The target is a toxin from Alphaproteobacteria, possibly a single domain of it: MAHIHLQQKAQRDLIGLWQYSCDNWGDHQADVYLDALDQVFRLLADNPDLGVPCDEVRKGLRKQIHEKHLILYRTTGDTIQIIRVLAASMDYEAHLLK

The starting antibody Fv, with heavy (HC) and light (LC) chains each numbered sequentially: VH: EVKLDETGGGLVQPGRPMKLSCVASGFTFKLYQMNWVRQSPEKGLEWVAQIYSDDDETETYYSDSVKGRFTISRDDSKSSVYLQMNNLRVEDMGIYYCTGIGFTTDYWGQGTSVTVSS VL: DVVMTQTPLSLPVSLGDQASISCRSSQSSNKITVLIYFRWYLQKPGQSPKVLIYKVSNRASGVPDRFSGSGSGTDFTLKISRVEAEDLGVYFCSQGNFYSSTFGGGTKLEIK

Backbone model:
Amino acid sequence: MAHIHLQQKAQRDLIGLWQYSCDNWGDHQADVYLDALDQVFRLLADNPDLGVPCDEVRKGLRKQIHEKHLILYRTTGDTIQIIRVLAASMDYEAHLLK
Amino acid sequence: EVKLDETGGGLVQPGRPMKLSCVASGFTFKLYQMNWVRQSPEKGLEWVAQIYSDDDETETYYSDSVKGRFTISRDDSKSSVYLQMNNLRVEDMGIYYCTGIGFTTDYWGQGTSVTVSS
Amino acid sequence: DVVMTQTPLSLPVSLGDQASISCRSSQSSNKITVLIYFRWYLQKPGQSPKVLIYKVSNRASGVPDRFSGSGSGTDFTLKISRVEAEDLGVYFCSQGNFYSSTFGGGTKLEIK
Repeated sequence: MAHIHLQQKAQRDLIGLWQYSCDNWGDHQADVYLDALDQVFRLLADNPDLGVPCDEVRKGLRKQIHEKHLILYRTTGDTIQIIRVLAASMDYEAHLLK
Repeated sequence: EVKLDETGGGLVQPGRPMKLSCVASGFTFKLYQMNWVRQSPEKGLEWVAQIYSDDDETETYYSDSVKGRFTISRDDSKSSVYLQMNNLRVEDMGIYYCTGIGFTTDYWGQGTSVTVSS
Repeated sequence: DVVMTQTPLSLPVSLGDQASISCRSSQSSNKITVLIYFRWYLQKPGQSPKVLIYKVSNRASGVPDRFSGSGSGTDFTLKISRVEAEDLGVYFCSQGNFYSSTFGGGTKLEIK
């Protein structure tokens, strides 16, 4: 079974995402969305080539859209490395460099 | 398949230094936050230090009981983490575990014993 | 710093009994941090701790379904529906974040 690793910035992204969802949709919908994101992380771990390549931004980087968020990830060995989880409307190139 | 092997423990006098080593295999070591956790009958499990490396940046954190005396480090090319312990005290004695923390997994070694006795 | 308080410290049971172990943190953490770092461990005699539950309620690989975890905020519970001899040992909860970790004091599950 492939492993999932959340980078520190991805952990911070998820905290902000969850809080925003609670504030705007309530705790139940926030939990449903978080569960859905967790399932997408598992899907990417099992199918690492599923996302679209973004090598022009960073070597080995891939992106996967889920609902209103963009998941930036790459594979290292048997581990999927979740780098960022950003709003789909964001300029993710600028946020990666930050 | 995953294995964490601690070495370097033993008997040491108060005030003296000791260095622990931990060699990992069976997982992508460089992606994991690595820790030292110690266990004694008096205090149970006590987190000691952690180290995380992300794209040339390394962050280290220490419990207050060891800050200034202990240094955690890692060598990703050797899949190894270290704990340099200076000015050891009797309250530092115990079994020291090397651990790796992931999102859906964590790994623990078998531990190495540190005895601090005059 | 966060303090994790486990109760009871010792839990004598008969085989087949249900067991319940409580863990309370001195400060609440956001839900993501809890899901990432919260753990229940079992330490059998002569062994290192092994993870039983991660993400508050998810069983680690190979852990029987008689183990269940629950909780939110500051209060967490581990339940064993039917205690077997292999379940005996010391149970620890743990909460952490990127900067630090804290363990509970342990609960010894033993035959009465």

The structures and binding effects described here may be plausible, but all are computed rather than measured.

## Round 1: LC Asn30 to Pro

LC Asn30, in CDR-L1, rests against the target's Ile15. With Pro in its place the design ranks lower, so the starting design remains the template, the best so far on which changes are made. Pro meets target Trp18 instead and the pose shifts: HC Glu59 gains a salt bridge to target Arg12, while HC Asp55 loses one to target Arg74. Proline's constrained backbone may reshape the loop.

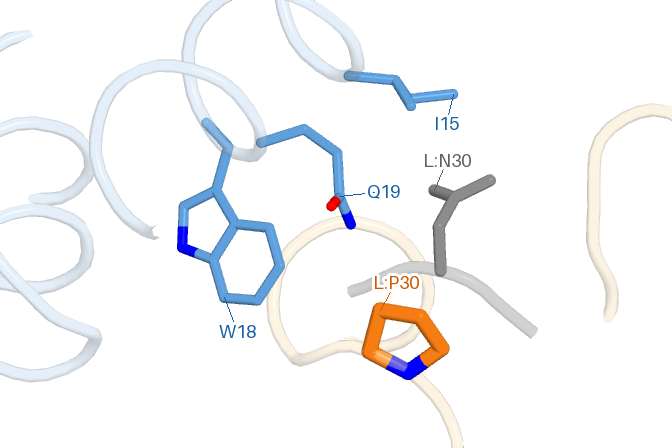
LC Asn30 (gray) to Pro (orange), with target Ile15, Trp18 and Gln19 in blue. Here and below, any dashes link polar atoms that lie close in one sampled model; the text goes by what most predictions agree on, which may be fewer bonds.

## Round 2: HC Tyr52 to Arg

HC Tyr52, in CDR-H2, only grazes the target's His5, Gln7 and Gln8. Changing it to Arg greatly reduces predicted binding, and Tyr stays. The variant cannot be placed reliably on the target, so contacts offer no explanation. Perhaps the ring supports the loop in a way that a flexible, charged chain cannot.

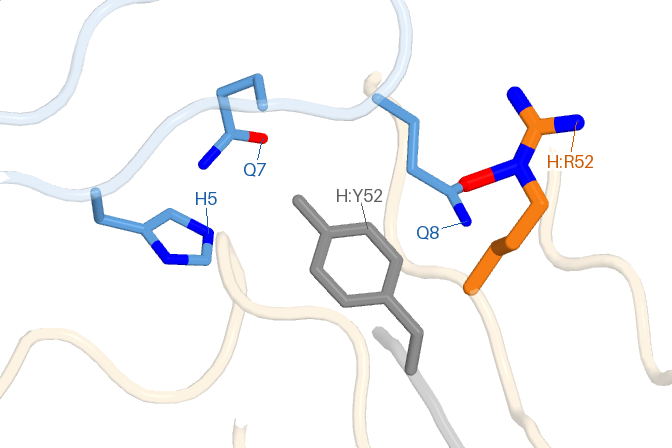
HC Tyr52 to Arg, with target His5, Gln7 and Gln8.

## Round 3: HC Leu31 to Val

In CDR-H1, HC Leu31 lies against the target's strand residues His5, Thr76, Thr79 and Gln81, and its backbone hydrogen-bonds to His5. Val ranks about the same and is not adopted. It keeps all these contacts, which suggests that a shorter aliphatic side chain suffices. Hydrogen bonds appear from HC Thr28 and HC Phe103 to the target's backbone, without evident benefit.

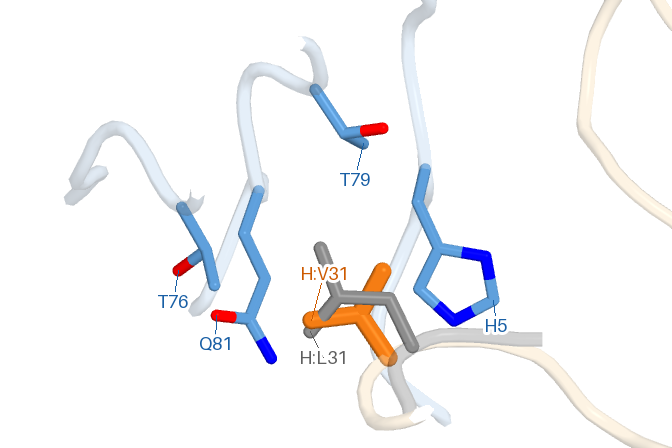
HC Leu31 to Val, with target His5, Thr76, Thr79 and Gln81.

## Round 4: HC Gly102 to Leu

HC Gly102, in CDR-H3, makes no lasting contact with the target. When it becomes Leu, predicted affinity increases, and the variant becomes the template. Leu reaches His3, Ile4 and His5 on the target's first strand. Covering this surface probably outweighs the loss of the hydrogen bond between the HC Leu31 backbone and target His5.

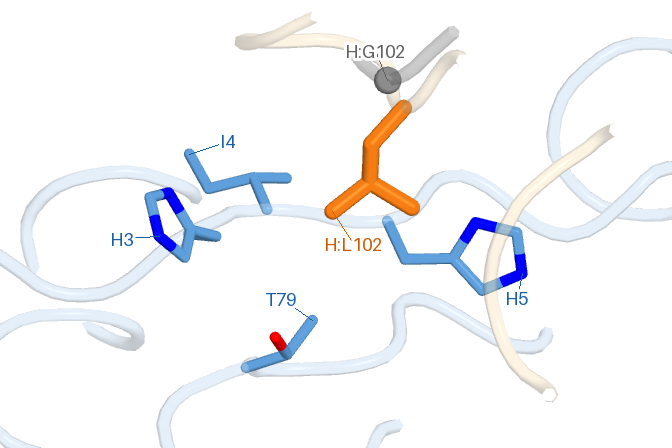
HC Gly102 to Leu, with target His3, Ile4, His5 and Thr79.

## Round 5: HC Thr105 to Ala

Further along CDR-H3, HC Thr105 touches the target's His3. The Ala variant is superior by the score and is carried forward. Ala still touches His3, which now also forms hydrogen bonds with HC Thr104 and HC Tyr107. A smaller side chain may let its neighbors settle around the histidine, so the gain need not arise at the changed residue itself.

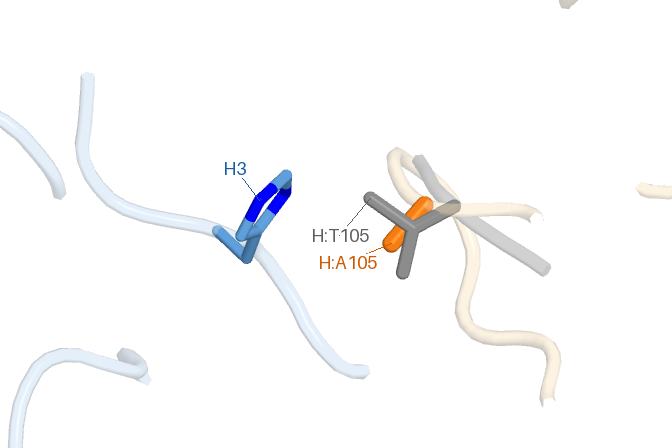
HC Thr105 to Ala, with target His3.

## Round 6: HC Thr104 to Arg

HC Thr104 in CDR-H3 hydrogen-bonds to target His3 through both backbone and side chain. It also lies against target Ile4 and bonds to its backbone. With Arg, predicted affinity decreases sharply, and the template stands. No dependable binding geometry emerges. Arg probably cannot reproduce the close hydrogen bonding of the short Thr side chain, and may be too bulky.

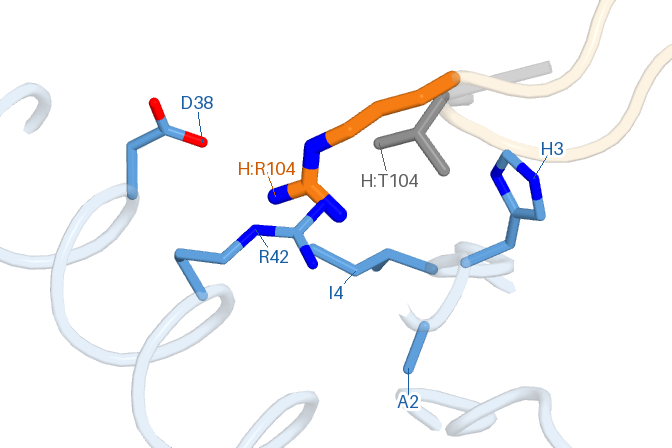
HC Thr104 to Arg, overlaid on the template's pose, with target His3, Ile4, Asp38 and Arg42.

## Round 7: LC Leu35 to Ala

LC Leu35, in CDR-L1, meets Leu34 on a target helix. Trimming it to Ala reduces predicted binding, so Leu is retained. Ala has no consistent contact with the target, and LC Lys31 also loses touch with target Leu34. A methyl group seems too short to cover this hydrophobic spot.

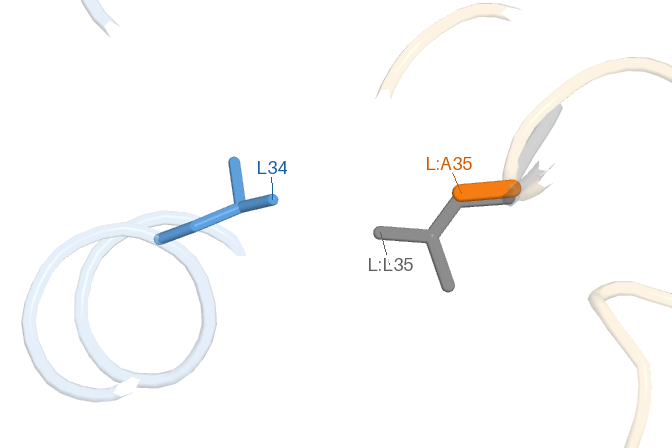
LC Leu35 to Ala, with target Leu34.

## Round 8: HC Tyr32 to Leu and HC Asp54 to Tyr

HC Tyr32 in CDR-H1 just brushes the target's His3. HC Asp54 in CDR-H2 touches target Gln7 and hydrogen-bonds to target His5 and the Gln8 backbone. The double change ranks far lower and is dropped. The modelled complex is too uncertain for contacts to be read. Losing the Asp hydrogen bonds is a plausible cause, but neither change is tested alone.

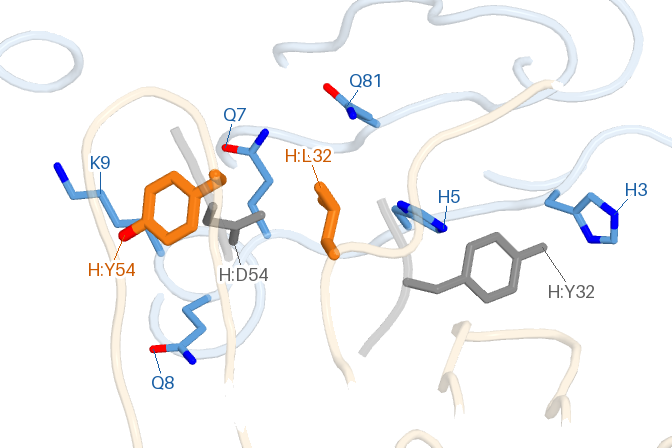
HC Tyr32 to Leu and HC Asp54 to Tyr, with target His3, His5, Gln7 and Gln8.

## Round 9: HC Leu31 to Val and LC Ile32 to Val

HC Leu31 now contacts the target's Thr76, Thr79 and Gln81. LC Ile32, in CDR-L1, sits in a hydrophobic patch formed by the target's helical residues Leu14, Ile15, Trp18 and Leu34. With Val at both positions, predicted binding is improved, and both changes enter the template.

Each Val keeps its predecessor's partners. HC Thr28 gains contact with target Thr76 and a hydrogen bond to the target's Asp78 backbone, and HC Asp55 gains a hydrogen bond to target Gln7. Slightly smaller side chains may let the Fv seat better. The HC change alone is neutral in round 3, but on a different template, so the credit stays with the pair.

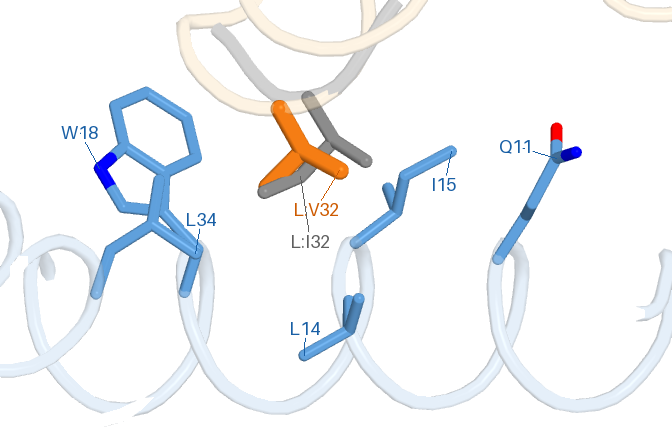
LC Ile32 to Val, with target Leu14, Ile15, Trp18 and Leu34.

## Round 10: LC Leu35 to Phe

LC Leu35, still against target Leu34, is enlarged to Phe. Predicted binding is essentially unchanged, and the template keeps Leu. The ring holds target Leu34 and reaches target Asp38, which HC Phe103 ceases to touch, while LC Lys31 forms a salt bridge with target Asp31. Taken with the Ala result, this suggests that the position needs enough hydrophobic length to reach Leu34, and that more adds little.

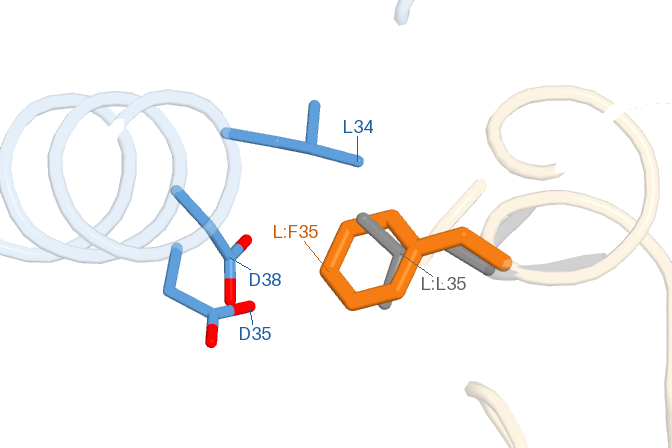
LC Leu35 to Phe, with target Leu34, Asp35 and Asp38.

## Round 11: LC Ile36 to Leu

LC Ile36, in CDR-L1, contacts the target's Leu6 and Gln11. Its isomer Leu is inferior by the score and is set aside. It keeps Gln11 but loses Leu6, and the hydrogen bond from HC Asp55 to target Gln7 also disappears. Since the size is the same, the position of the branch probably matters.

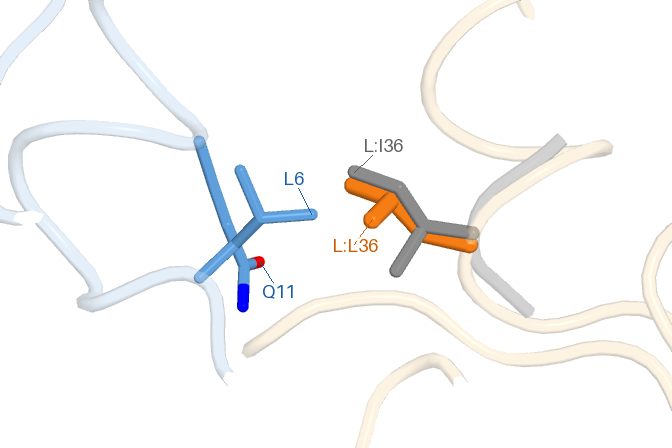
LC Ile36 to Leu, with target Leu6 and Gln11.

## Round 12: LC Phe98 to Leu

LC Phe98, in CDR-L3, lies along a target helix at Gln8, Gln11, Arg12 and Ile15. The Leu variant ranks about level with the template and does not replace it. Leu gives up Ile15 but holds the rest, so an aromatic ring appears dispensable here.

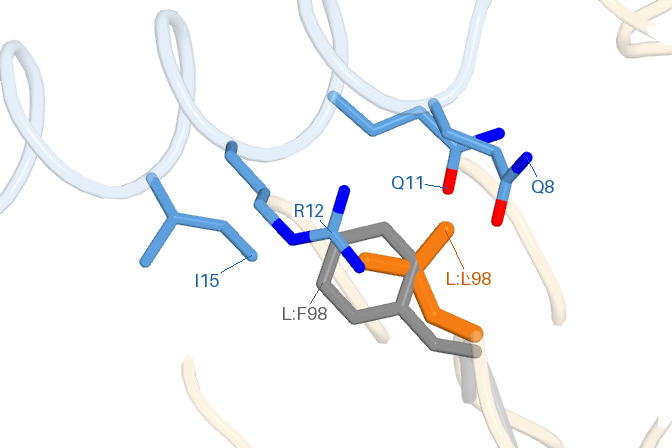
LC Phe98 to Leu, with target Gln8, Gln11, Arg12 and Ile15.

## Round 13: LC Leu35 to Phe and LC Phe98 to Leu

This round combines the changes at LC Leu35, which touches target Leu34, and LC Phe98, which spans the target helix from Gln8 to Ile15. Predicted affinity hardly moves, and neither is kept. As before, the new Phe adds target Asp38 and the new Leu loses target Ile15. There is no sign that the two sites cooperate.

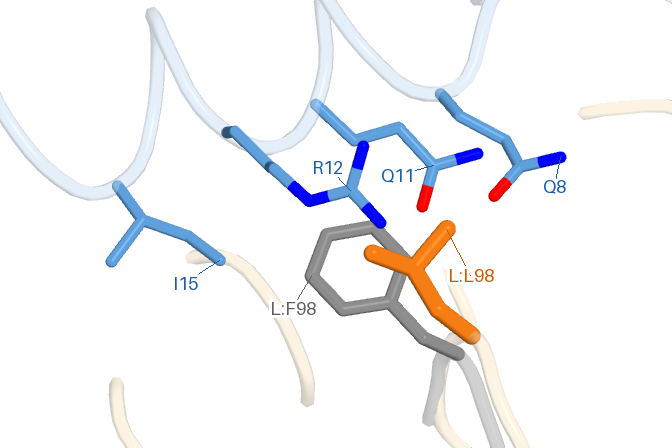
LC Phe98 to Leu in the double variant, with target Gln8, Gln11, Arg12 and Ile15.

## Round 14: HC Val31 to Ile

HC Val31 rests on the target's Thr76, Thr79 and Gln81. Lengthening it to Ile leaves the ranking much the same, so Val remains. Ile touches the same residues. HC Thr28 loses its hold on target Thr76 and Asp78, while HC Glu59 gains a hydrogen bond to target Gln8. This strand surface seems to accept Leu, Val and Ile alike.

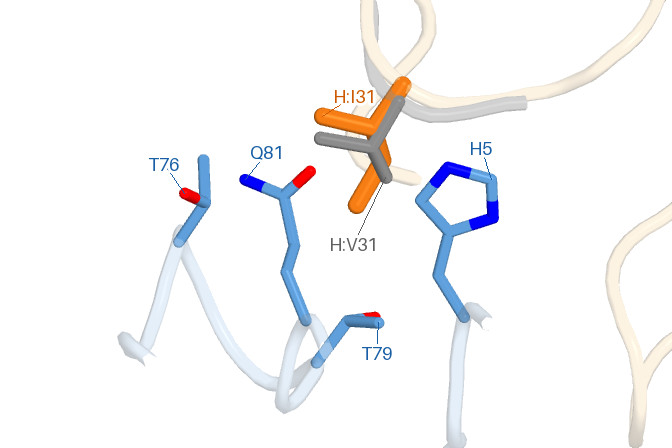
HC Val31 to Ile, with target His5, Thr76, Thr79 and Gln81.

## Round 15: HC Phe103 to Leu

HC Phe103, in CDR-H3, contacts the target's Ile4, Leu6 and Asp38, and shares a backbone-to-backbone hydrogen bond with Ile4. Leu is comparable by the score, and the template stays as it is. Only the Asp38 contact goes, suggesting that the backbone bond and the hydrophobic cover matter more than the ring.

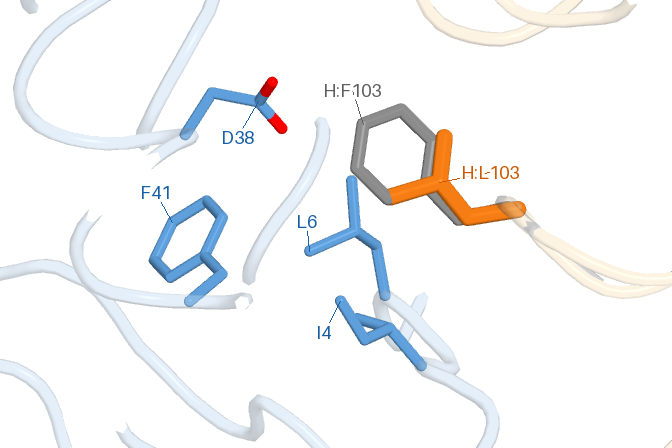
HC Phe103 to Leu, with target Ile4, Leu6, Asp38 and Phe41.

## What the target wants

The best design is the template from round 9, which ranks far higher than the start and has a confidently predicted interface. It carries HC Leu31 to Val, HC Gly102 to Leu, HC Thr105 to Ala and LC Ile32 to Val.

Its sequence is: VH: EVKLDETGGGLVQPGRPMKLSCVASGFTFKVYQMNWVRQSPEKGLEWVAQIYSDDDETETYYSDSVKGRFTISRDDSKSSVYLQMNNLRVEDMGIYYCTGILFTADYWGQGTSVTVSS VL: DVVMTQTPLSLPVSLGDQASISCRSSQSSNKVTVLIYFRWYLQKPGQSPKVLIYKVSNRASGVPDRFSGSGSGTDFTLKISRVEAEDLGVYFCSQGNFYSSTFGGGTKLEIK

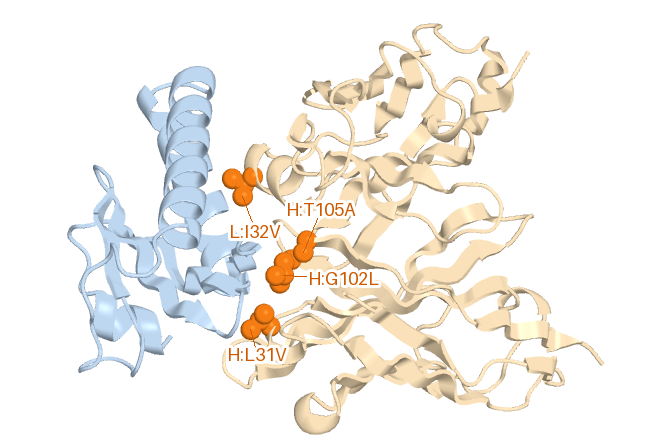
The final complex, with the target in pale blue, the binder in pale orange and the changed side chains as orange spheres.

Along the target's first strand, the predictions favor a close-fitting CDR-H3: Leu rather than Gly at HC 102, Phe or Leu at HC 103, a hydrogen-bonding Thr at HC 104 and a small Ala at HC 105. CDR-H2 supplies polar contacts through HC Asp54 and HC Asp55, the latter pairing with target Arg58 and Arg74. HC 31 accepts any of the branched aliphatic side chains.

On the target's helices, the predictions favor hydrophobic side chains of suitable shape: Val at LC 32 (tested only alongside HC Val31), Leu or Phe at LC 35 and LC 98, and Ile at LC 36, which also reaches target Leu6. Beside them, LC Tyr37 hydrogen-bonds to target Gln11 and LC Lys55 pairs with target Asp38.

The predictions disfavor Pro at LC 30, Ala at LC 35 and Leu at LC 36. They weigh most heavily against Arg at HC 52 or HC 104, and against Leu at HC 32 combined with Tyr at HC 54.